# Mutating a minibinder against a bacterial DUF433 protein

The starting design is a helical minibinder of 94 residues that lies against a bacterial DUF433 domain-containing protein, mainly through its third and fourth helices.

Target: MVTTGSGSELIVRKPRVQGGEPVIRGTRVPVRSIVIATQEYDGDLARVAHAFTIDEAAVRAALAYYERHTADIDRSIWEHEQAALS

Starting binder: SSEVKEIIKKLEESDDIDDQAELLEKIKDLKDADEEDLDEVFKIVQKKARSKLPKKDFKQIYRVVQREYDMAPIKDLAKVFINFLKMVKEKQKQ

Here is the predicted structure of the unmutated complex.
């Protein structure tokens, strides 16, 4: 069975999931949350994966997505914090 | 889910934490809210909680709740919101 193609699409957007934010496929976990947790755990990806009950490969996919879309994810982090604190 | 929409409207109008928790229990019991409705509920509860606490106290609680919101299946989100209000109420006692 060949399922390796699914690894390249681990990060998806669905209109009705997290308001369309990029999430880990099959979950509601946004890339935004993985970026924040990676900072909290000083880059310990195994701890991040454990905290979210996801594979480390999914953590790496989220961080690779972040590298390609850094400004968009940083804005999302900022917007969520500002909306909550206003 | 017209019933959920009516509860959301009442939630927006409520200023009493106990009333808000009761409304969230109704949403939990209906079990037919979709993610868009629950995301709207979360935004309302965040705003209500923010108005009740100093910025520093709210930020501490919000971080915990946001992670729980991001991890929970849809069927459990109403419980996350109820716990959010409980944490706010407990913090107000300090």
């Amino acid at each position: 069975m060949v399922t390796t193609g699914s690894g390249s699409e681990l990060i998806v957007r669905k209109p009705r999931v997290q308001g369309g934010e990029p999430v880990i496929r099959g979950t509601r976990v946004p890339v935004r949350s993985i970026v924040i947790a990676t900072q909290e755990y000083d880059g310990d990806l195994a701890r991040v994966a454990h905290a979210f009950t996801i594979d480390e490969a999914a953590v790496r996919a989220a961080l690779a997505y972040y590298e390609r879309h850094t400004a968009d994810i940083d804005r999302s982090i900022w917007e969520h914090e500002q909306a909550a604190l206003s | 889910s017209s019933e959920v929409k009516e509860i959301i409207k009442k939630l927006e109008e409520s200023d009493d934490i106990d009333d808000q928790a009761e409304l969230l229990e109704k949403i939990k019991d209906l079990k037919d809210a979709d993610e868009e409705d629950l995301d709207e509920v979360f935004k309302i509860v965040q705003k209500k909680a923010r108005s009740k606490l100093p910025k520093k106290d709210f930020k501490q609680i919000y971080r915990v709740v946001q992670r729980e919101y991001d991890m929970a299946p849809i069927k459990d989100l109403a419980k996350v919101f109820i716990n959010f209000l409980k944490m706010v109420k407990e913090k107000q006692k300090q």

The structures are computed rather than measured, so every effect on binding described here is a prediction.

The binder's Glu35, Tyr69, Asp70 and Ala72 gather at the target loops carrying Gln18 and Arg28. Its Arg67 and Met71 rest on the target's Phe52, while its Arg50, Phe58 and Tyr62 meet the target's tail around Ala84 and Leu85. Each variant is compared with the baseline, the best design so far.

## E35D

The binder's Glu35, in helix 3, packs against the target's Val17 and Arg28, forms a salt bridge with that arginine and hydrogen-bonds to the Gln18 backbone. With aspartate here, the design ranks better and becomes the baseline. Asp35 keeps both polar interactions, and its packing shifts to the target's Arg16 and Val17. The shorter side chain probably holds the same charge in place with less flexibility to give up.

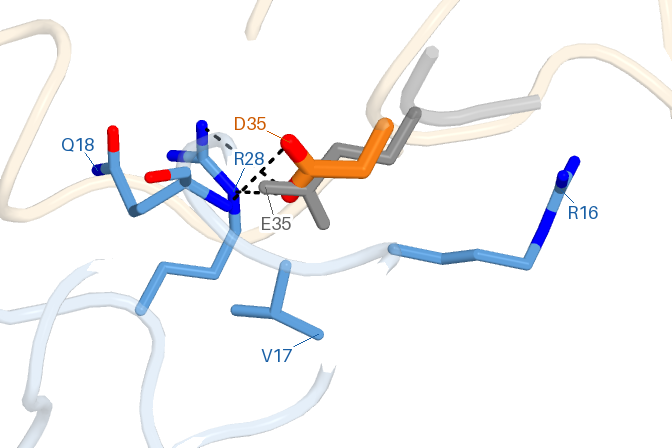
E35D beside the target's Arg16, Val17, Gln18 and Arg28, with the old side chain gray, the new one orange and target residues blue. In every panel, a dashed line is a polar contact in that particular model; the text follows the consensus of the predictions, so the two can differ.

## D34E + R63G + R67V

The binder's loop residue Asp34 pairs with the target's Arg16. In helix 4, Arg63 has no stable partner, while Arg67 pairs with the target's Glu40 and leans on Phe52. Predicted affinity decreases sharply. Val67 still reaches Phe52, but both salt bridges disappear, as does one between the binder's Asp70 and the target's Arg32. Glycine may also weaken the helix.

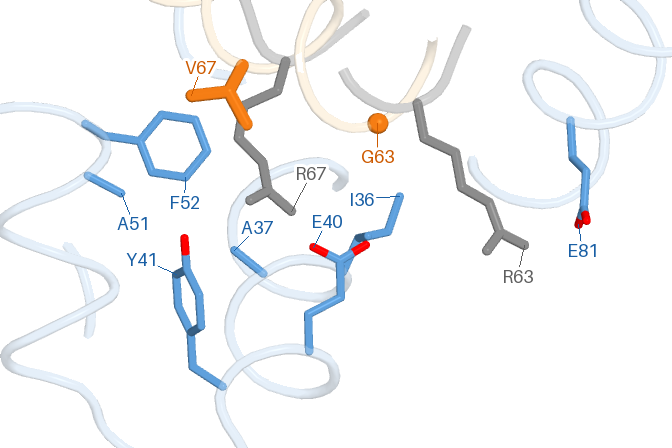
R67V and R63G near the target's Ile36, Ala37, Glu40, Tyr41, Ala51 and Phe52.

## R63F

The binder's Arg63, which has no consistent target contact, becomes phenylalanine. This variant ranks worse. The ring does settle on the target's Ile36 and Glu40, but the binder's Glu36 and Asp70 lose their salt bridges to the target's Arg16 and Arg32. In this background, the added packing apparently fails to pay for the disturbance.

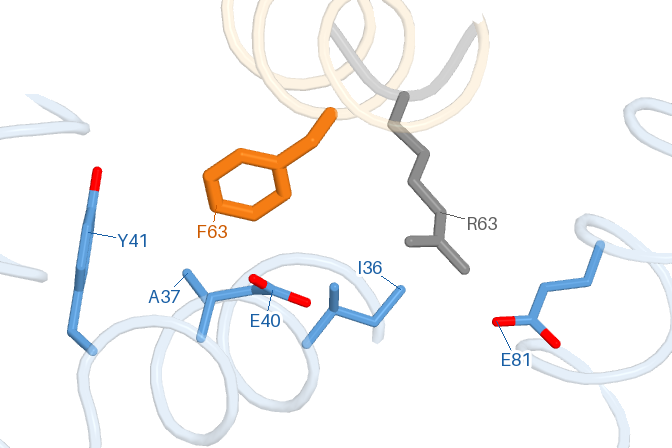
R63F with the target's Ile36, Ala37, Glu40, Tyr41 and Glu81.

## D35F + Y62F + I74Q

Binder Asp35 holds the target's Gln18 backbone and Arg28, Tyr62 hydrogen-bonds to the target's His80 backbone and packs on Ala84, and Ile74 grazes Arg28. The combination ranks far worse. Phe35 lies against the target's Val17, Gly26 and Thr27, Phe62 has no lasting contact, and Gln74 remains peripheral. Neither phenylalanine can supply the polar bonds it displaces, a plausible source of the loss.

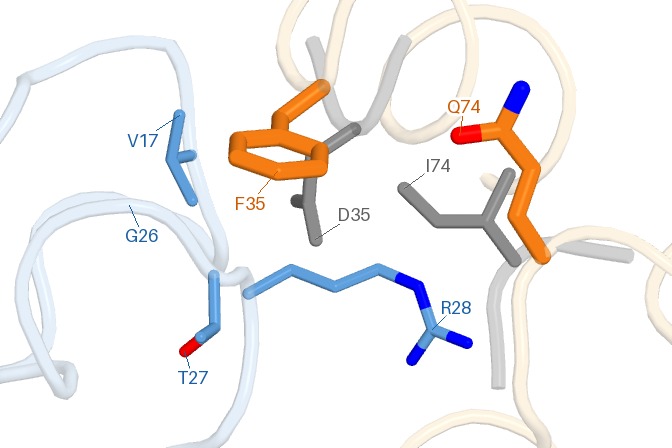
D35F and I74Q by the target's Val17, Gly26, Thr27 and Arg28, with the old binder superposed on the new pose.

## K55L + Y62F + L77R

The binder's Lys55 and Leu77 only brush the target's Leu85 and Arg28, respectively, while Tyr62 bonds to the His80 backbone. Predicted affinity decreases steeply, and the model finds no reliable placement for the binder. Putting an arginine near the target's Arg28 could cause repulsion, but there are no trustworthy contacts to confirm it.

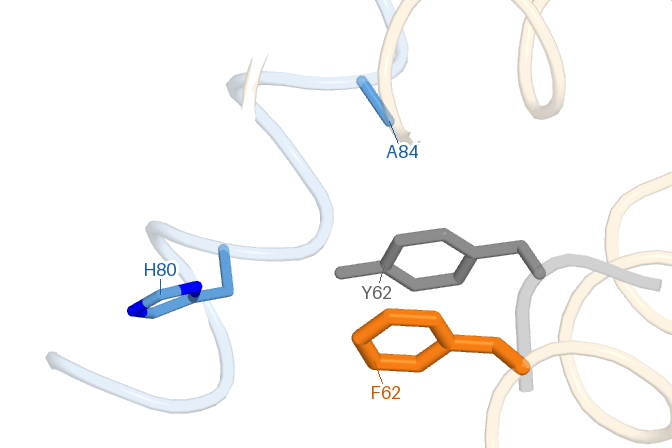
Y62F alongside the target's His80 and Ala84.

## Y62K + M71K

Two helix 4 residues become lysine: Tyr62, which touches the target's His80 and Ala84, and Met71, which rests on its Phe52. Predicted affinity increases, and both mutations are carried forward. Lys71 keeps the packing and adds a hydrogen bond to the target's Ala51 backbone, so its hydrocarbon stem and charged tip both find a use. Lys62 retains only the Ala84 contact, showing that the tyrosine hydroxyl is dispensable here. The new bond may explain the gain, though neither mutation is tested alone.

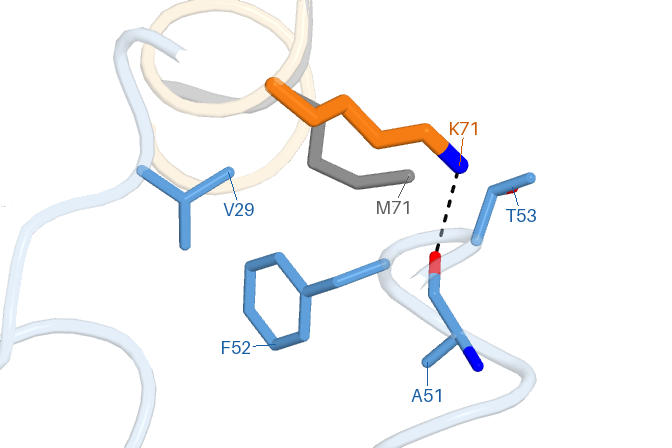
M71K among the target's Val29, Ala51, Phe52 and Thr53.

## E36Y + Q46N + F58D

Binder Glu36 forms a salt bridge with the target's Arg16, Gln46 skims Ala84, and Phe58 packs against Ala84 and Leu85. The result ranks much worse. Tyr36 merely lies against Arg16, and neither Asn46 nor Asp58 holds a contact. The binder's Asp34 also lets go of Arg16, and its Lys55 and Lys59 leave Leu85. Both charge pairing and nonpolar packing seem to suffer.

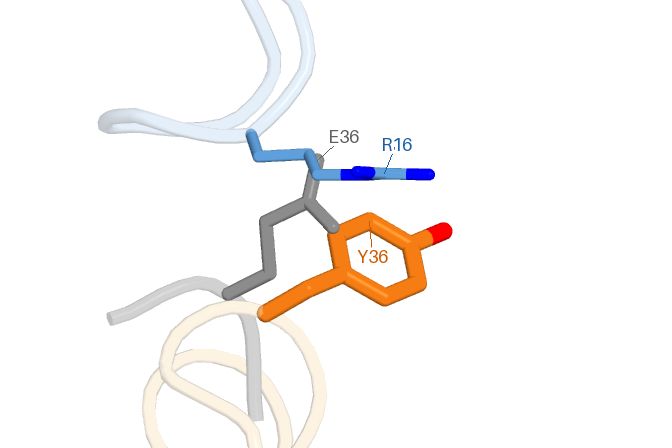
E36Y at the target's Arg16, with the old binder overlaid on the new pose.

## D35I + R67Y

The binder's Asp35 ties down the target's Gln18 and Arg28. Its Arg67 now packs on the target's Ala37 and Phe52, with polar bonds to Glu40 and Tyr41. There is a large decrease in predicted affinity. Ile35 hardly reaches the loops, and Tyr67 keeps only the packing. The binder's Tyr69 also loses its bond to Arg28, suggesting that this corner loosens without the acid.

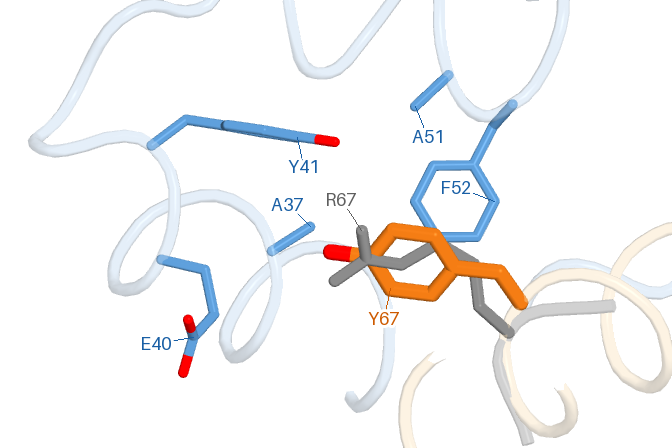
R67Y facing the target's Ala37, Glu40, Tyr41, Ala51 and Phe52.

## D35A + I74W + L77E

These binder positions all border the target's Arg28: Asp35 pairs with it, Ile74 grazes it and Leu77 packs against it. The variant ranks far worse, with no dependable bound arrangement. An acid at 77 evidently does not rescue this combination, although the missing aspartate and the bulky tryptophan cannot be judged separately.

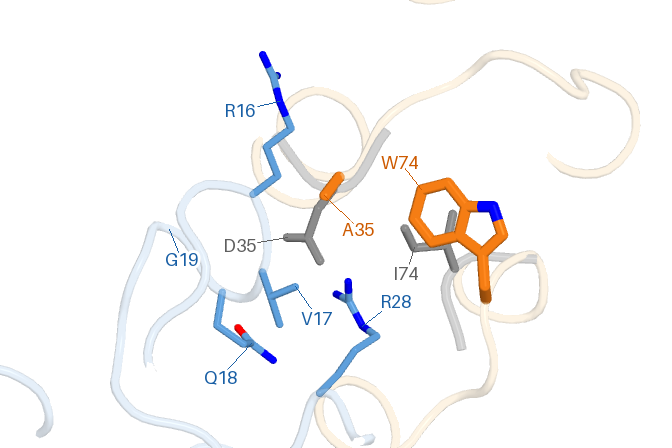
D35A and I74W near the target's Arg16, Val17, Gln18, Gly19 and Arg28.

## D39T + R63F + R67I

Binder Asp39 has no regular partner. In this baseline, Arg63 and Arg67 both pair with the target's Glu40, and Arg67 also touches Ala37, Tyr41 and Phe52. The design ranks better, and all three mutations join the baseline.

Phe63 spreads over the target's Ile36, Ala37, Glu40 and Tyr41, Ile67 packs on Ala51 and Phe52, and Thr39 stays clear. The binder's Lys71 gains a bond to the target's Thr53, although salt bridges to Glu40, Arg16 and Arg32 are lost. R63F alone ranked worse, so context matters. Perhaps replacing Arg67 frees Ala37 and Tyr41 for the ring, letting a continuous nonpolar patch form.

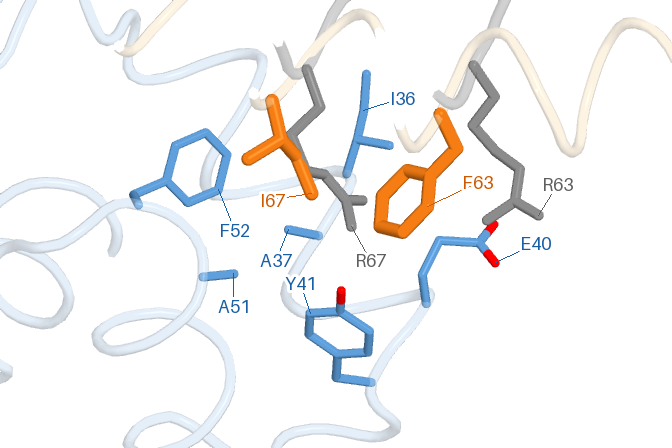
R67I and R63F against the target's Ile36, Ala37, Glu40, Tyr41, Ala51 and Phe52.

## E22K + K47R

The binder's Glu22, in helix 2, makes no steady contact, while Lys47 in helix 3 lightly touches the target's Ala83, Ala84 and Ser86. Predicted affinity is essentially unchanged, so the baseline stays. Arg47 packs on Ala84 and Ser86, and the binder's Lys43 reaches Ala83, but this extra contact brings no clear benefit.

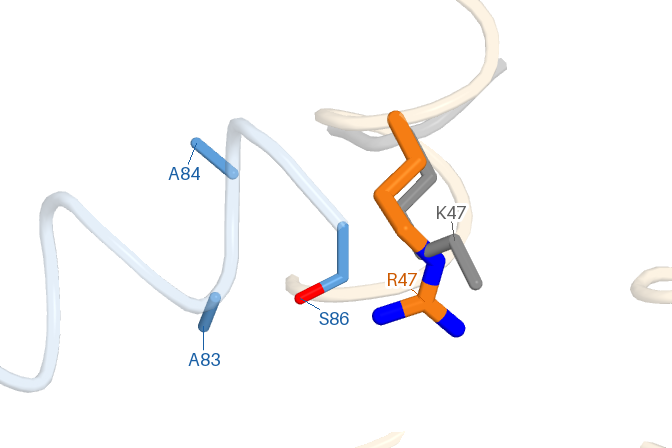
K47R next to the target's Ala83, Ala84 and Ser86.

## K47E + F63H + I74V

Binder Lys47 skims the target's tail, Phe63 covers the helix from Ile36 to Tyr41, and Ile74 packs against Arg28. This set ranks far worse. Glu47 loses touch, His63 only brushes the target's Tyr41, and Val74 scarcely reaches Arg28. All three sites give up contact, and the smaller, more polar histidine looks a poor cover for that helical surface.

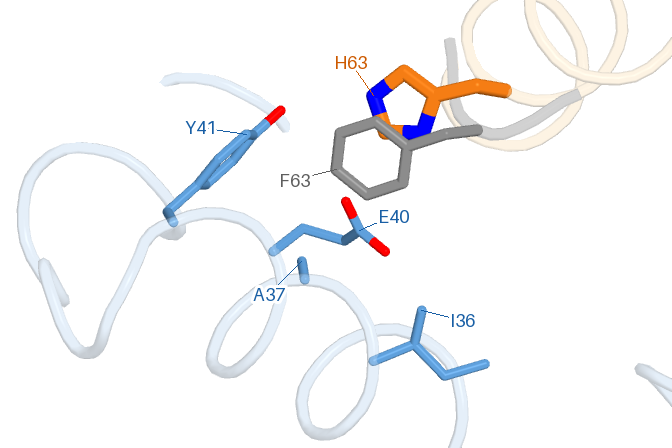
F63H opposite the target's Ile36, Ala37, Glu40 and Tyr41.

## D70F + K71T + A72W

The binder's Asp70 hydrogen-bonds to the target's Gln18 and Ser33. Lys71 bonds to Ala51 and Thr53 across Phe52, and the Ala72 backbone bonds to Arg28. Predicted affinity decreases greatly. Phe70 and Thr71 pack without making those hydrogen bonds, while Trp72 keeps the backbone link. The binder's Asp35 also loses its salt bridge to Arg28. Bulk appears to be no substitute for this polar network.

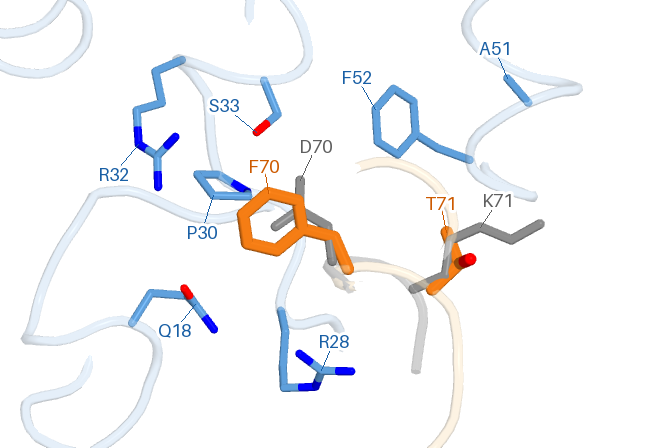
D70F and K71T with the target's Gln18, Arg28, Pro30, Arg32, Ser33, Ala51 and Phe52.

## K43Y + K47R + R50S

Along the binder's helix 3, Lys43 has no fixed partner, Lys47 grazes the target's tail and Arg50 packs on its Leu85. Predicted affinity increases, making this the new baseline.

Tyr43 hydrogen-bonds to the target's His80 and packs against it and Ala83. Arg47 bonds to the Ala83 backbone, makes a main-chain bond with Ala84 and lies along Ala84 to Ser86, while Ser50 barely makes contact. Since K47R made no difference alongside E22K, the gain probably needs the tyrosine, the room left by serine, or both.

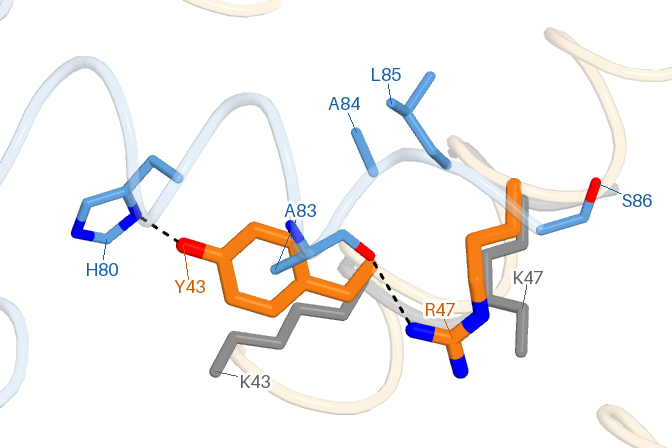
K47R and K43Y along the target's His80, Ala83, Ala84, Leu85 and Ser86.

## Y69F

The binder's Tyr69 hydrogen-bonds to the target's Arg28 through its backbone. With the hydroxyl removed, the design ranks about the same, and the tyrosine stays. Phe69 preserves the bond and adds packing on Arg28, while the binder's Asp35 loses a recently gained bond to the target's Gly19 backbone. A main-chain interaction can reasonably survive such a conservative swap.

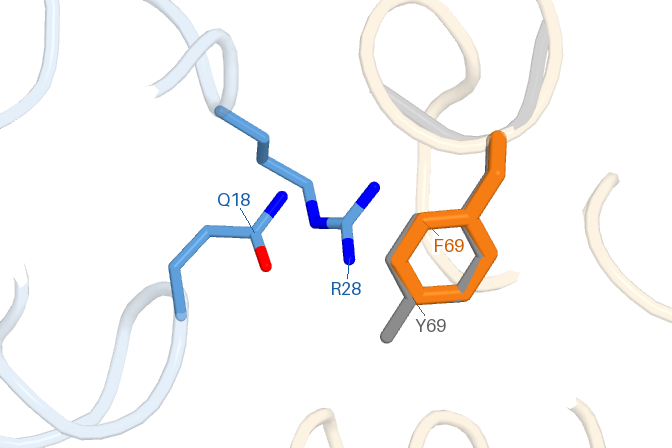
Y69F beside the target's Gln18 and Arg28.

## D35E + F58W + L77K

Binder Asp35 packs on the target's Arg16 and Val17 and binds Gln18, Gly19 and Arg28. Phe58 and Leu77 just reach the target's Ala84 and Arg28, respectively. The variant ranks worse. Glu35 keeps the Gln18 and Arg28 interactions but loses the rest, consistent with the earlier preference for aspartate. Trp58 finds no partner, and Lys77 puts a positive charge near Arg28. Repulsion may contribute, as the binder's Tyr69 also releases that arginine.

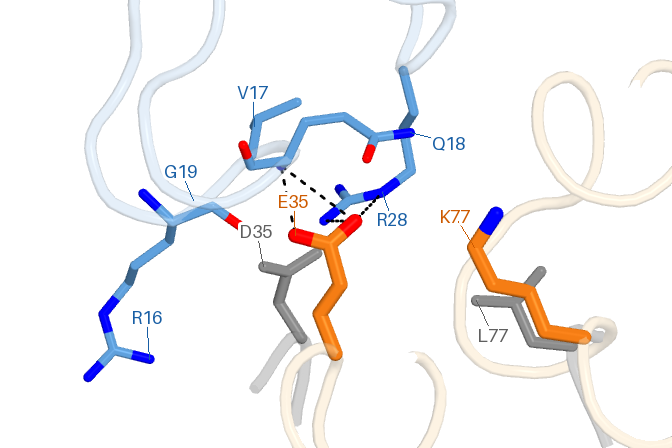
D35E and L77K around the target's Arg16, Val17, Gln18, Gly19 and Arg28.

## Q20L + Q46A + Q60K

Of these binder glutamines, only Gln46 consistently touches the target, at Ala84. Predicted affinity holds level, and the baseline is kept. Ala46 preserves the contact, while Leu20 and Lys60 make none, suggesting that the three amides contribute little to binding.

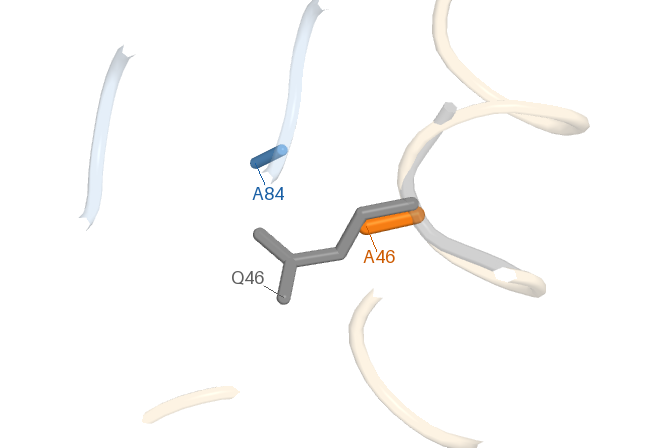
Q46A at the target's Ala84.

## F58G

The binder's Phe58, in helix 4, has only a glancing contact with the target's Ala84. With glycine in its place, the design ranks far worse and has no convincing bound position. So slight a contact does not explain the loss. More likely, removing the ring and adding a flexible residue destabilizes the binder's own helical bundle.

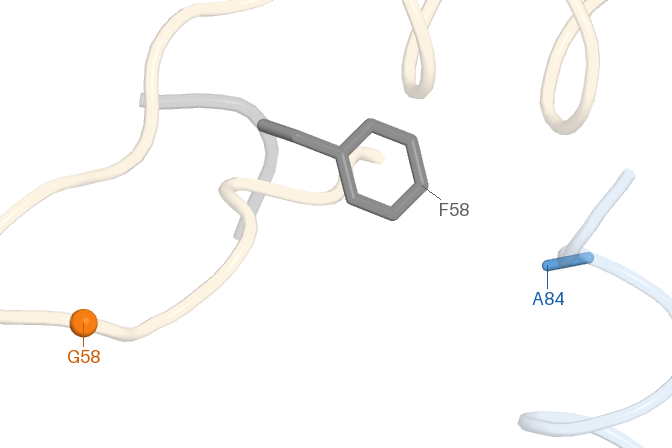
F58G near the target's Ala84, with the variant superposed on the earlier design's pose.

## The resulting design

The best design is the baseline established by K43Y + K47R + R50S, which also carries E35D, D39T, Y62K, R63F, R67I and M71K. It ranks far better than the start, and its interface is modelled with confidence.

Final binder: SSEVKEIIKKLEESDDIDDQAELLEKIKDLKDADDEDLTEVFYIVQRKASSKLPKKDFKQIKFVVQIEYDKAPIKDLAKVFINFLKMVKEKQKQ

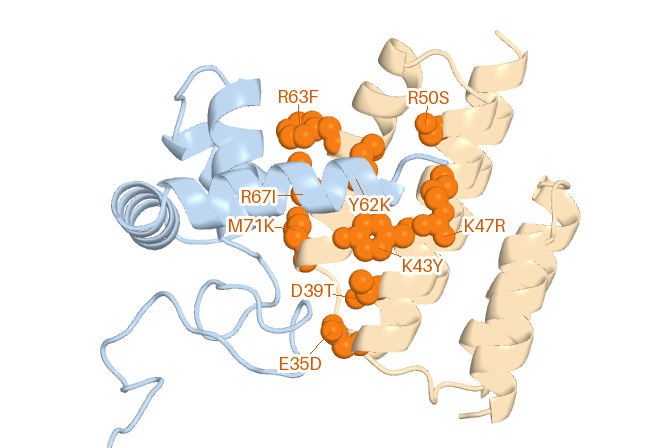
The whole final complex, with the target pale blue, the binder pale orange and side chains that differ from the start as orange spheres.

## What this target wants from a binder

At the target's Gln18 and Arg28 loops, the predictions favor a short acid at binder position 35, with the backbones of 69 and 72 also engaging Arg28. They favor keeping Asp70 for the target's Gln18 and Ser33, and lysine at 71 to cross Phe52 and bond to Ala51 and Thr53.

On the target surface formed by Ile36, Ala37, Tyr41 and Phe52, they favor Phe63 and Ile67 together, as neither phenylalanine alone nor valine at 67 beside a glycine helps. At the target's His80 to Ser86, the preferred binder combination is Tyr43 and Arg47 with a small residue at 50. Phe58 is best kept, probably for the fold.

The predictions disfavor nonpolar residues at 35, positive charge at 77 beside the target's Arg28, glycine in helix 4, and trading the polar bonds at 70 and 71 for packing. Most of these warnings come from combined mutations, so they are less certain than the single-mutation results at 35, 58, 63 and 69.